Editing a minibinder against CcmA

The target was CcmA, the ATP-binding protein of a heme ABC exporter from Alphaproteobacteria.

Target sequence: MRSVSQSVLTPGSGRVKSQTMTLPDYDPLPLTVSDLSLERGGIPLISGLSLRVEPGEALVLLGRNGVGKTTLLRALSGVLRPVSGDIRYGDTPAIKSAPAICAFLGHDNALKPDESPRQSLAFWAALSGRSADIPGAMASMGLKALADRPSRRLSQGQKRRAALARILVQNRPVWLLDEPAAPLDGEGREKLSATVTAHRVRGGLVIAATHQALDWPDARVQELTR

Starting binder: MSEENKKKIKEKIEDARKAAFEVSKELRPYLVYFIENLESILSDDDDESREDLIQLLKQGLKFPFNDEIKEFIKEMLKYIEDDDDDDDDDD

In silico complex, binder last:
């Protein structure tokens, strides 16, 4: 008679598995999109889209520019009212819940030319009302040597890394990212991937819009074709 | 939208950032969300961005932000109205 209980007895690595099995930092908040239709200027962009993103998942919205990726992200953020359909985080409509639970990275990096990465992160962290890990966010994005440079002296990729660090210090369970990797070089894309993985391990979820494939482990891809 | 009115709106967003610490700690994450989405919509620079800005700014007026933030929101709405040359005070 085979016993399953012996296979669950922890060998030397079992103690590590117990640590990795602790509950995530975020409460579970799945995203549910039901029969969503969106238009822009009266022109249909998305018709009857249904999808679900579980806590800890990453969804990549892949498609050509102009297919409706940014419009979809705005609907997910509660800014754009859909023509029809429903968007919920948990049991709450996105228009009500997104401001409290989402961190949004748009096309603009939201950096002032005279503002340094340190100044930007200090501002956003203090506004988030929490003790944020600013040094950790800077390390994750490779900003230590750049921390006191005015943003006008940063490359577009370095500005993007500062904007990503802003998302980190907000400590929000849902990330809505518009073209997060477009200005990044290979090292920046690796840092982004590692950061997304760490967020997912905490039970966070990520929706990213992109026109080029992202190399994120185990991410789901939703192609938008219109 | 005119480049002049976009600049005025960006200046009001900066005014809101400077006043942000007068907002209660509980409402600051909402202000963060609000500012980030305003910046994103402004950067898109297409004809449909106007409707998105109006919707977001009207949502902001419904939050219990302090009077100073609400005045900045109302000023931004006015700049959008002036840019279109219509007499539409609210959408």
């Amino acid at each position: 008679m085979r016993s399953v209980s012996q296979s669950v007895l922890t060998p030397g690595s079992g103690r590590v598995k117990s640590q990795t099995m602790t509950l995530p930092d975020y409460d579970p908040l799945p995203l549910t999109v039901s029969d969503l239709s969106l238009e822009r200027g009266g022109i249909p962009l998305i018709s009857g889209l249904s999808l679900r993103v579980e806590p800890g998942e990453a969804l990549v919205l892949l498609g050509r520019n102009g297919v409706g990726k940014t419009t979809l992200l705005r609907a997910l953020s509660g800014v754009l009212r859909p023509v029809s359909g429903d968007i919920r985080y948990g049991d709450t409509p996105a228009i009500k819940s997104a401001p409290a639970i989402c961190a949004f990275l748009g096309h603009d990096n939201a950096l002032k030319p005279d503002e340094s990465p340190r100044q930007s992160l200090a501002f956003w962290a203090a506004l988030s009302g929490r003790s944020a890990d600013i040094p950790g966010a800077m390390a994750s994005m490779g900003l230590k040597a750049l921390a006191d440079r005015p943003s006008r002296r940063l490359s577009q990729g370095q500005k993007r890394r500062a904007a990503l660090a802003r998302i980190l210090v907000q400590n929000r369970p849902v990330w809505l990212l518009d073209e997060p990797a477009a200005p990044l070089d290979g090292e920046g894309r690796e840092k982004l991937s590692a950061t997304v993985t760490a967020h997912r391990v905490r039970g966070g979820l990520v929706i990213a819009a992109t026109h080029q494939a992202l190399d994120w482990p185990d991410a789901r891809v939703q192609e938008l074709t219109r | 939208m005119s480049e002049e009115n976009k600049k005025k709106i960006k200046e009001k967003i900066e005014d809101a950032r400077k006043a942000a610490f007068e907002v209660s700690k509980e409402l600051r994450p909402y202000l963060v969300y609000f500012i980030e989405n305003l910046e994103s919509i402004l950067s898109d620079d297409d004809d449909e961005s106007r409707e998105d800005l109006i919707q977001l700014l009207k949502q902001g007026l419904k939050f219990p932000f302090n009077d100073e933030i609400k005045e900045f929101i109302k000023e931004m709405l006015k700049y959008i109205e002036d840019d279109d040359d219509d007499d539409d005070d609210d959408d």

However plausible they look, the structures and binding effects described here were all computed rather than measured.

The first mutant changed Phe21 to Trp, and the model said this left the interface about as strong as before. In the binder's first helix, Phe21 had rested against the target's Phe123, Ala126 and Leu127. The larger indole kept Ala126 and Leu127 but lost Phe123, while the binder's Gln55 picked up a hydrogen bond to the backbone of target Arg81. The starting design remained the incumbent.

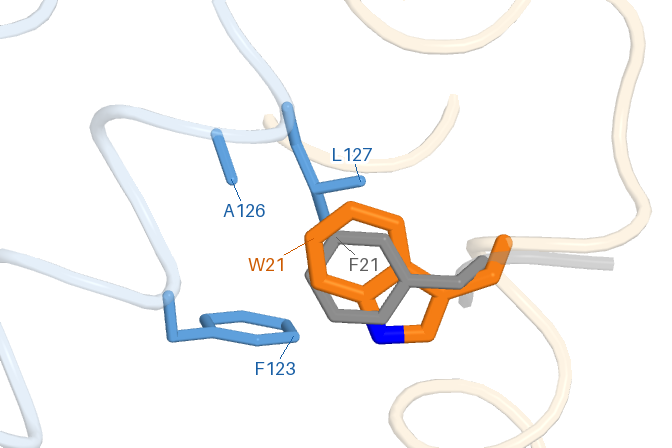
Phe21 to Trp beside Phe123, Ala126 and Leu127, with the old side chain gray, the new one orange and target residues blue. These views use one predicted model apiece and draw its polar contacts as dashes; the description keeps to bonds found in a majority of the models.

The Pro29 to Val mutant was expected to bind more weakly than the incumbent. Near the start of helix 2, proline had grazed the target's Pro99, Leu127 and Arg172. Valine also brushed Ala100 and Ser128, but binder Ala20 lost touch with Leu127. Proline's rigid ring may have helped set the start of the helix, and it stayed.

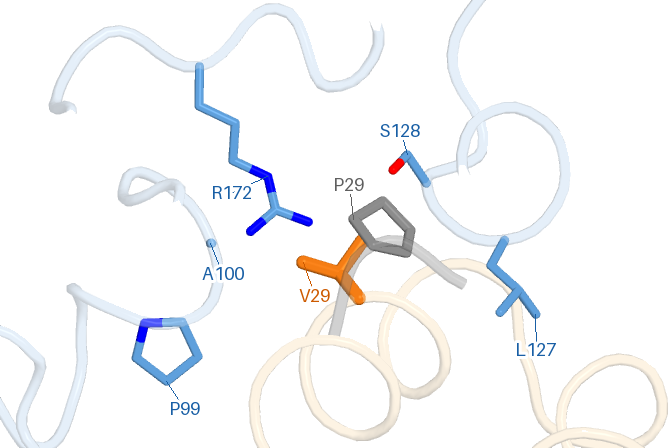
Pro29 to Val among target Pro99, Ala100, Leu127, Ser128 and Arg172.

Changing Arg28 to Met gave a far worse predicted binder. This helix 2 arginine had leaned on the target's Leu127, and with methionine the model could not settle on a complex. Methionine should suit a leucine neighbor, so that contact did not explain the loss.

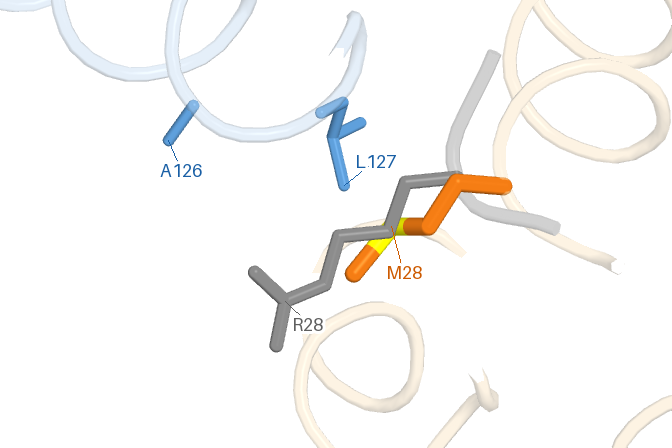
Arg28 to Met near target Ala126 and Leu127.

With Ile41 to Lys, the incumbent was predicted to be the better binder by a wide margin. The helix 2 isoleucine had lain against the target's Arg74, and the mutant had no reliable docked position. Replacing a hydrophobic side chain with a positive one beside an arginine probably brought repulsion.

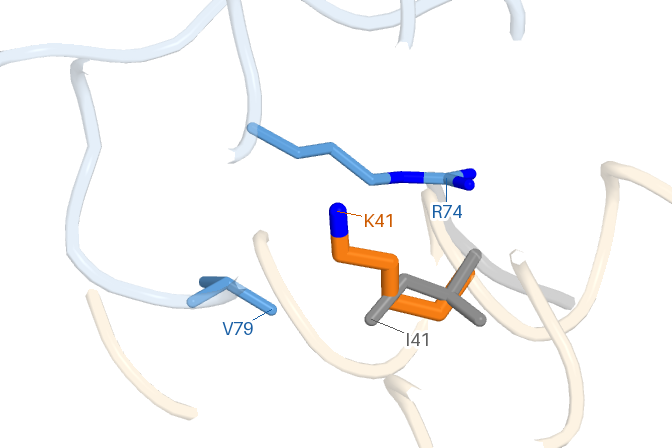
Ile41 to Lys, laid onto the earlier design's pose, with target Arg74 and Val79.

In this model, Ser49 to Glu appeared to leave binding no better or worse. Both side chains, on helix 3, only skimmed the target's Arg40. The acid formed no salt bridge despite the nearby positive charge, and serine was retained.

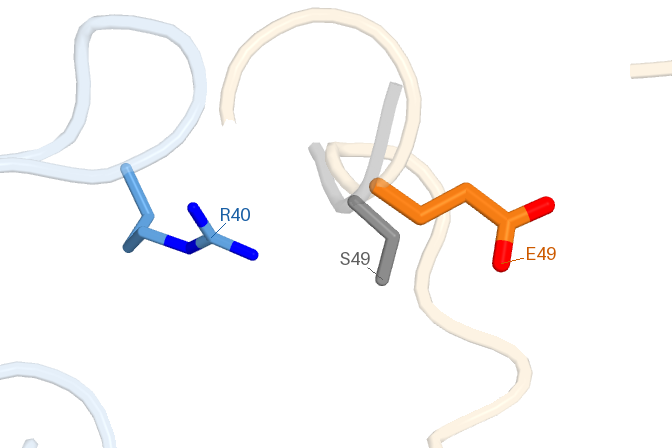
Ser49 to Glu near target Arg40.

For Gln59 to Lys, the model reported a much stronger interface. From helix 3, glutamine had hydrogen-bonded to the backbone of target Gly78. Lysine kept that bond and added one to the backbone of Ile95, plausibly because its long, charged side chain could serve both carbonyl oxygens. Elsewhere, binder Glu36 gained a hydrogen bond to the backbone of target Phe104, and binder Tyr33 eased away from target Ser77. This mutant became the incumbent.

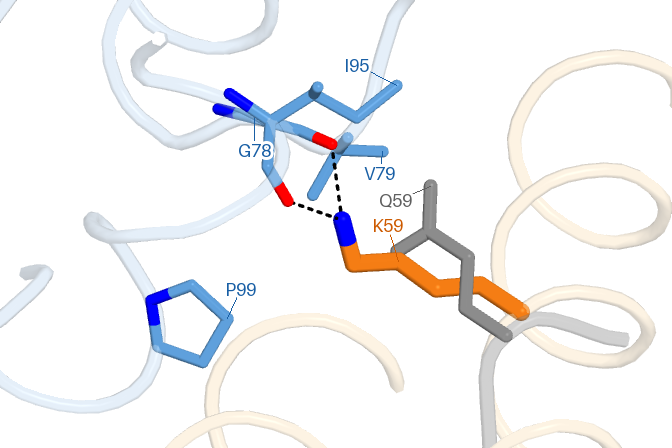
Gln59 to Lys with target Gly78, Val79, Ile95 and Pro99.

Tyr33 to Trp was expected to bind more strongly than that new incumbent. The helix 2 tyrosine had hydrogen-bonded to the backbone of target Ser77 and sat against Ala98 and Pro99. Tryptophan preserved the bond and the Pro99 contact, trading Ala98 for Val79. Its broader ring probably covered this hydrophobic patch better while still offering a hydrogen bond donor. The edit was carried forward.

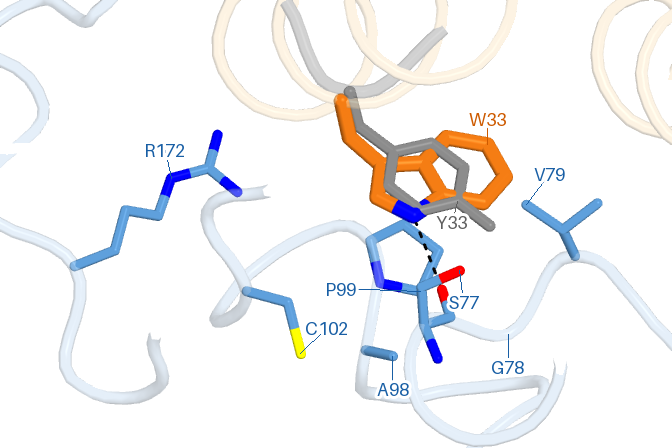
Tyr33 to Trp with target Ser77, Val79, Ala98 and Pro99.

The next mutant combined Arg17 to Lys, Ser43 to Gly and Asp44 to Ser, and it was a better predicted binder than the incumbent. In helix 1, Lys17 still touched the target's Phe123 but shed both arginine's salt bridge with Glu115 and its closeness to the like-charged Lys112. At the end of helix 2, Gly43 largely withdrew from target Asp108. In the following loop, Ser44 replaced a salt bridge to target Arg74 with a hydrogen bond.

The binder's Glu39 also no longer crowded Asp108, while its Val32 and Asn37 gained contacts with target Arg172 and Phe104, respectively. Relief of like-charge pairs may have helped, but no single edit could be credited. All three were kept.

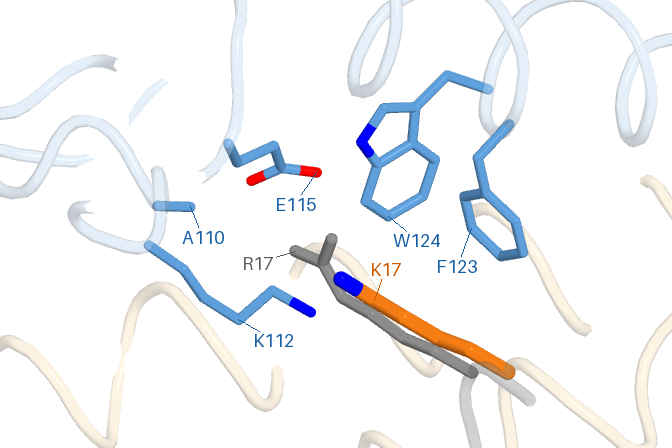
Arg17 to Lys near target Lys112, Glu115 and Phe123.

With Glu48 to Arg, the incumbent was matched in predicted binding and stayed in place. This loop residue lay along the target's Arg40 with either charge, suggesting that the contact owed little to electrostatics. Binder Val32 lost its contact with target Arg172 at no evident cost.

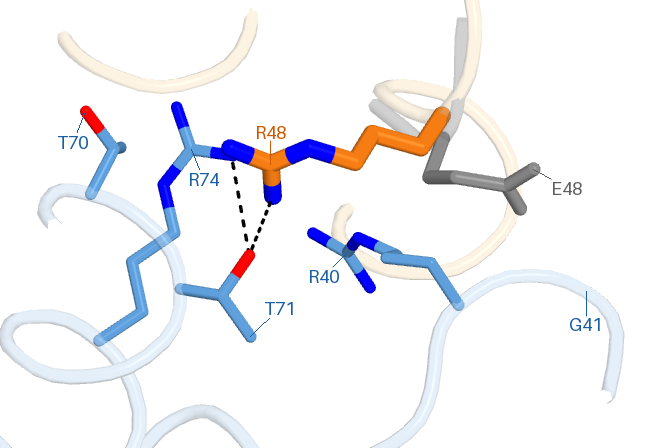
Glu48 to Arg near target Arg40, Gly41 and Arg74.

Val32 to Ile appeared to make no real difference to modelled binding. In helix 2, valine had nestled among the target's Trp124, Leu127, Gln170 and Arg172. Isoleucine exchanged Arg172 for Ser128, while binder Leu31 lost target Leu127 and binder Glu36 lost target Trp124. The extra carbon seemed to redistribute the packing without improving it, so valine stayed.

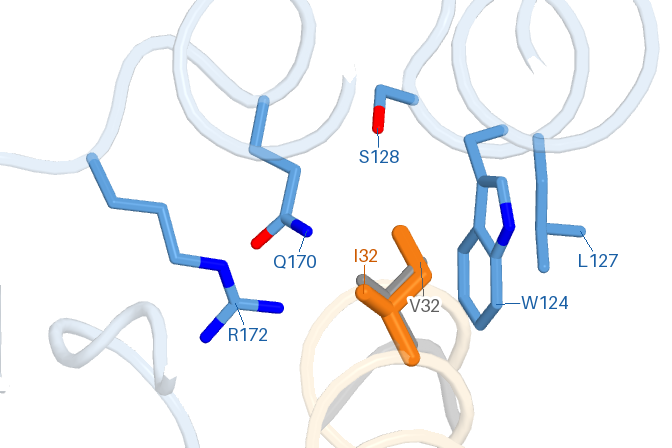
Val32 to Ile among target Trp124, Leu127, Ser128, Gln170 and Arg172.

The model said Ile35 to Leu left the strength of the interface intact. A turn further along helix 2, isoleucine had touched the target's Trp124. Leucine reached Phe123 as well, though binder Val32 again let go of target Arg172. Either hydrophobic shape apparently suited these aromatic rings, and the incumbent stood.

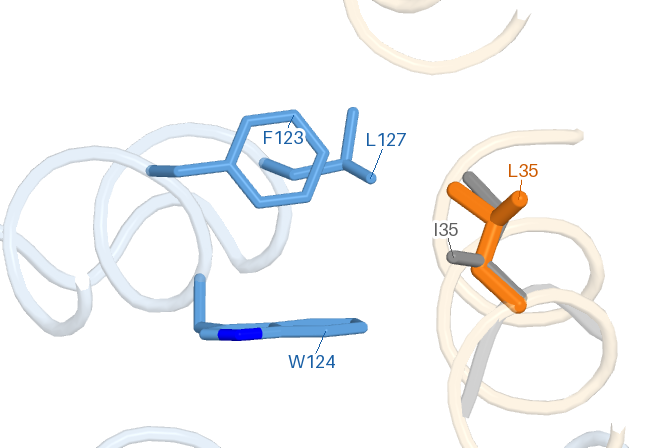
Ile35 to Leu beside target Phe123, Trp124 and Leu127.

The Pro64 to Asn mutant was expected to bind on par with the incumbent. Neither residue, in the loop after helix 3, made lasting contact with the target. Binder Val32 slipped off target Arg172 here too, and the edit was not kept.

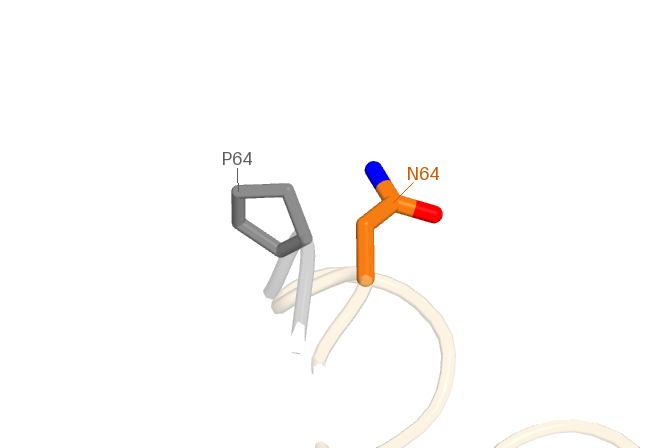
Pro64 to Asn, with no target residue close enough to draw.

Ser49 to Ile gave about as good a predicted binder as the incumbent. Serine by now grazed the target's Arg74, whereas isoleucine found no steady partner. The backbone of binder Glu48 gained a hydrogen bond to target Arg40, and binder Gln55 met target Leu80, but the Ser44 bond to target Arg74 and the Val32 contact with target Arg172 disappeared. As with glutamate earlier, position 49 seemed to matter little, and serine remained.

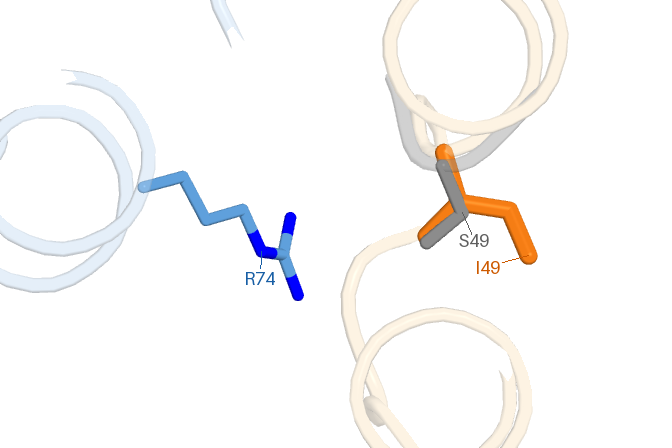
Ser49 to Ile near target Arg74.

With Glu48 to Ser, the incumbent was again equalled in the predictions. Serine stayed against the target's Arg40 and added a hydrogen bond to it. A bond in an exposed loop competes with water, which may be why it bought nothing. Glu48 was retained.

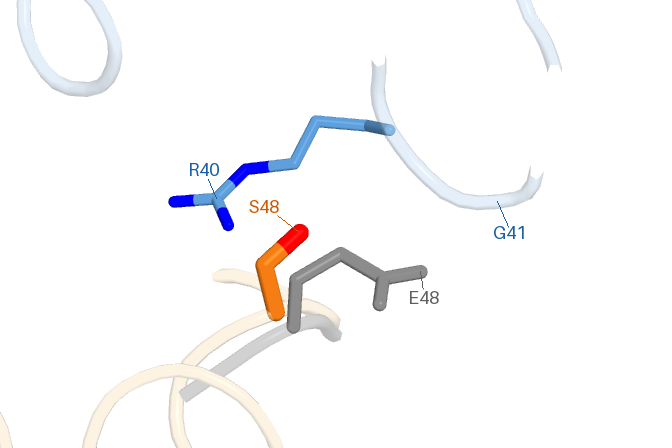
Glu48 to Ser beside target Arg40 and Gly41.

Together, Glu14 to Asp, Lys17 to Met and Glu48 to Tyr appeared to leave the binder far worse at binding in this model. In helix 1, the shorter Asp14 kept the salt bridge to target Lys112 but no longer lay against its side chain. Met17 still touched target Phe123, and Tyr48 still touched target Arg40.

Elsewhere, binder Glu39 again approached the like-charged target Asp108. The binder's Ala20, Val32 and Ser44 lost target Phe123, Arg172 and Arg74, respectively, although Arg28 gained a hydrogen bond to the backbone of target Ala126 and Val32 reached target Ser128. The blame could not be assigned to any one edit, and all were dropped.

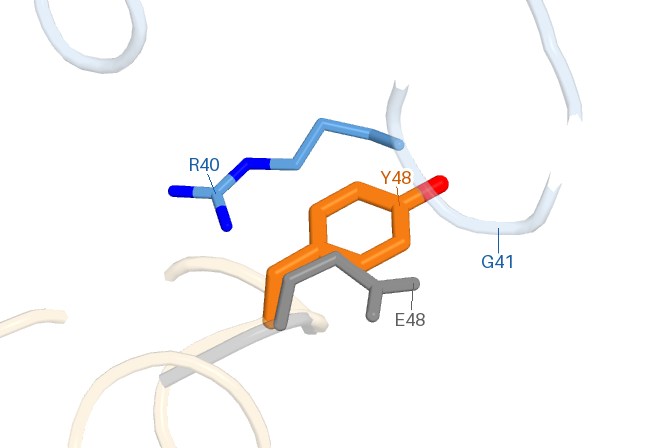
Glu48 to Tyr beside target Arg40 and Gly41.

For Val32 to Ile, Ile35 to Glu and Ile41 to Lys in combination, the model reported a greatly weakened interface. The original helix 2 residues had covered the target from Trp124 and Leu127 across to Arg74, and the mutant yielded no trustworthy complex. Since Ile32 alone had been neutral and Lys41 alone had been similarly damaging, the lysine was probably sufficient. An acid against target Trp124 looked unfavorable too, but Glu35 was never tested separately.

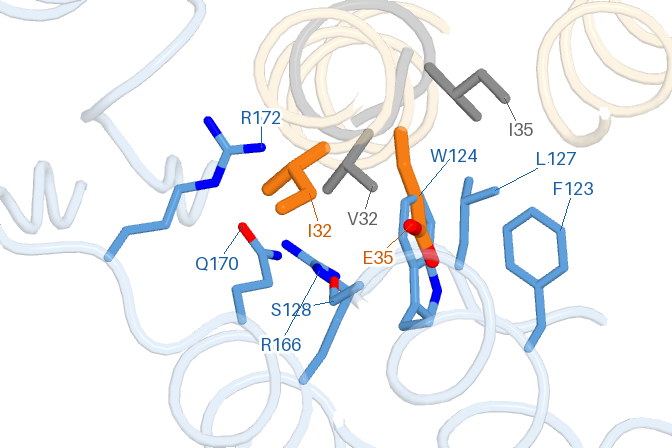
Val32 to Ile and Ile35 to Glu, laid onto the earlier design's pose, near target Phe123, Trp124, Leu127 and Arg166.

The Ala20 to Val mutant was expected to bind more weakly than the incumbent. Both residues sat in helix 1 against the target's Phe123 and Leu127, but with valine, binder Leu31 lost its hold on Leu127. The branched side chain may have crowded a snug fit, and alanine stayed.

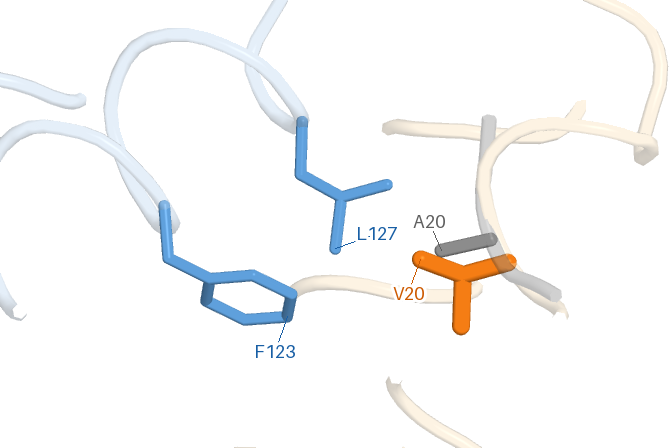
Ala20 to Val against target Phe123 and Leu127.

The best design overall carried Gln59 to Lys, Tyr33 to Trp, Arg17 to Lys, Ser43 to Gly and Asp44 to Ser. It was predicted to bind far better than the starting design, with a confidently modelled interface.

Final binder: MSEENKKKIKEKIEDAKKAAFEVSKELRPYLVWFIENLESILGSDDDESREDLIQLLKKGLKFPFNDEIKEFIKEMLKYIEDDDDDDDDDD

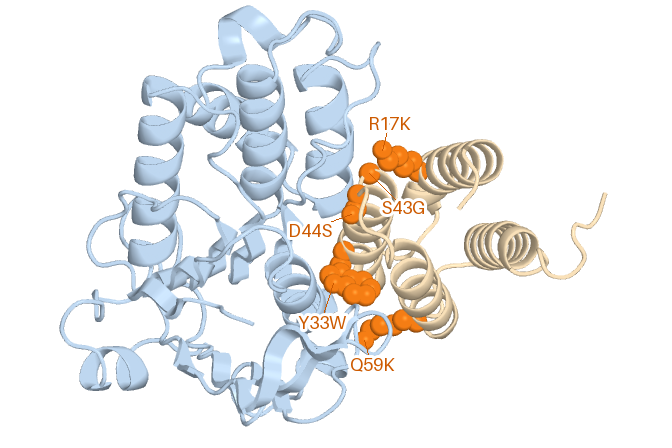
The final complex, with the target pale blue, the binder pale orange and side chains that differ from the start as orange spheres.

The predictions favored a binder that covered two hydrophobic patches on CcmA. The target's Phe123, Trp124 and Leu127 took a small residue at binder position 20, an aromatic at 21 and aliphatic side chains at 31, 32 and 35, with Arg28 and Pro29 alongside. The target's Val79 and Pro99 suited Trp33, which also hydrogen-bonded to the target backbone. Nearby, Lys59 bridged the backbone of target Gly78 and Ile95 and gave the clearest gain from a single edit.

Around those patches, the favored design paired binder Glu36 with target Arg166, Gln170 and Phe104, binder Asp52 with target Arg40 and Arg74, and binder Glu14 with target Lys112, although none of these was tested alone. It also kept the hydrophobic Ile41 against target Arg74. The predictions argued against lysine at 41, methionine at 28 and valine at 20 or 29, and more tentatively against an acid close to target Asp108. Single edits at 48, 49 and 64 changed little, and extra contacts at the edge of the site did not by themselves improve predicted binding.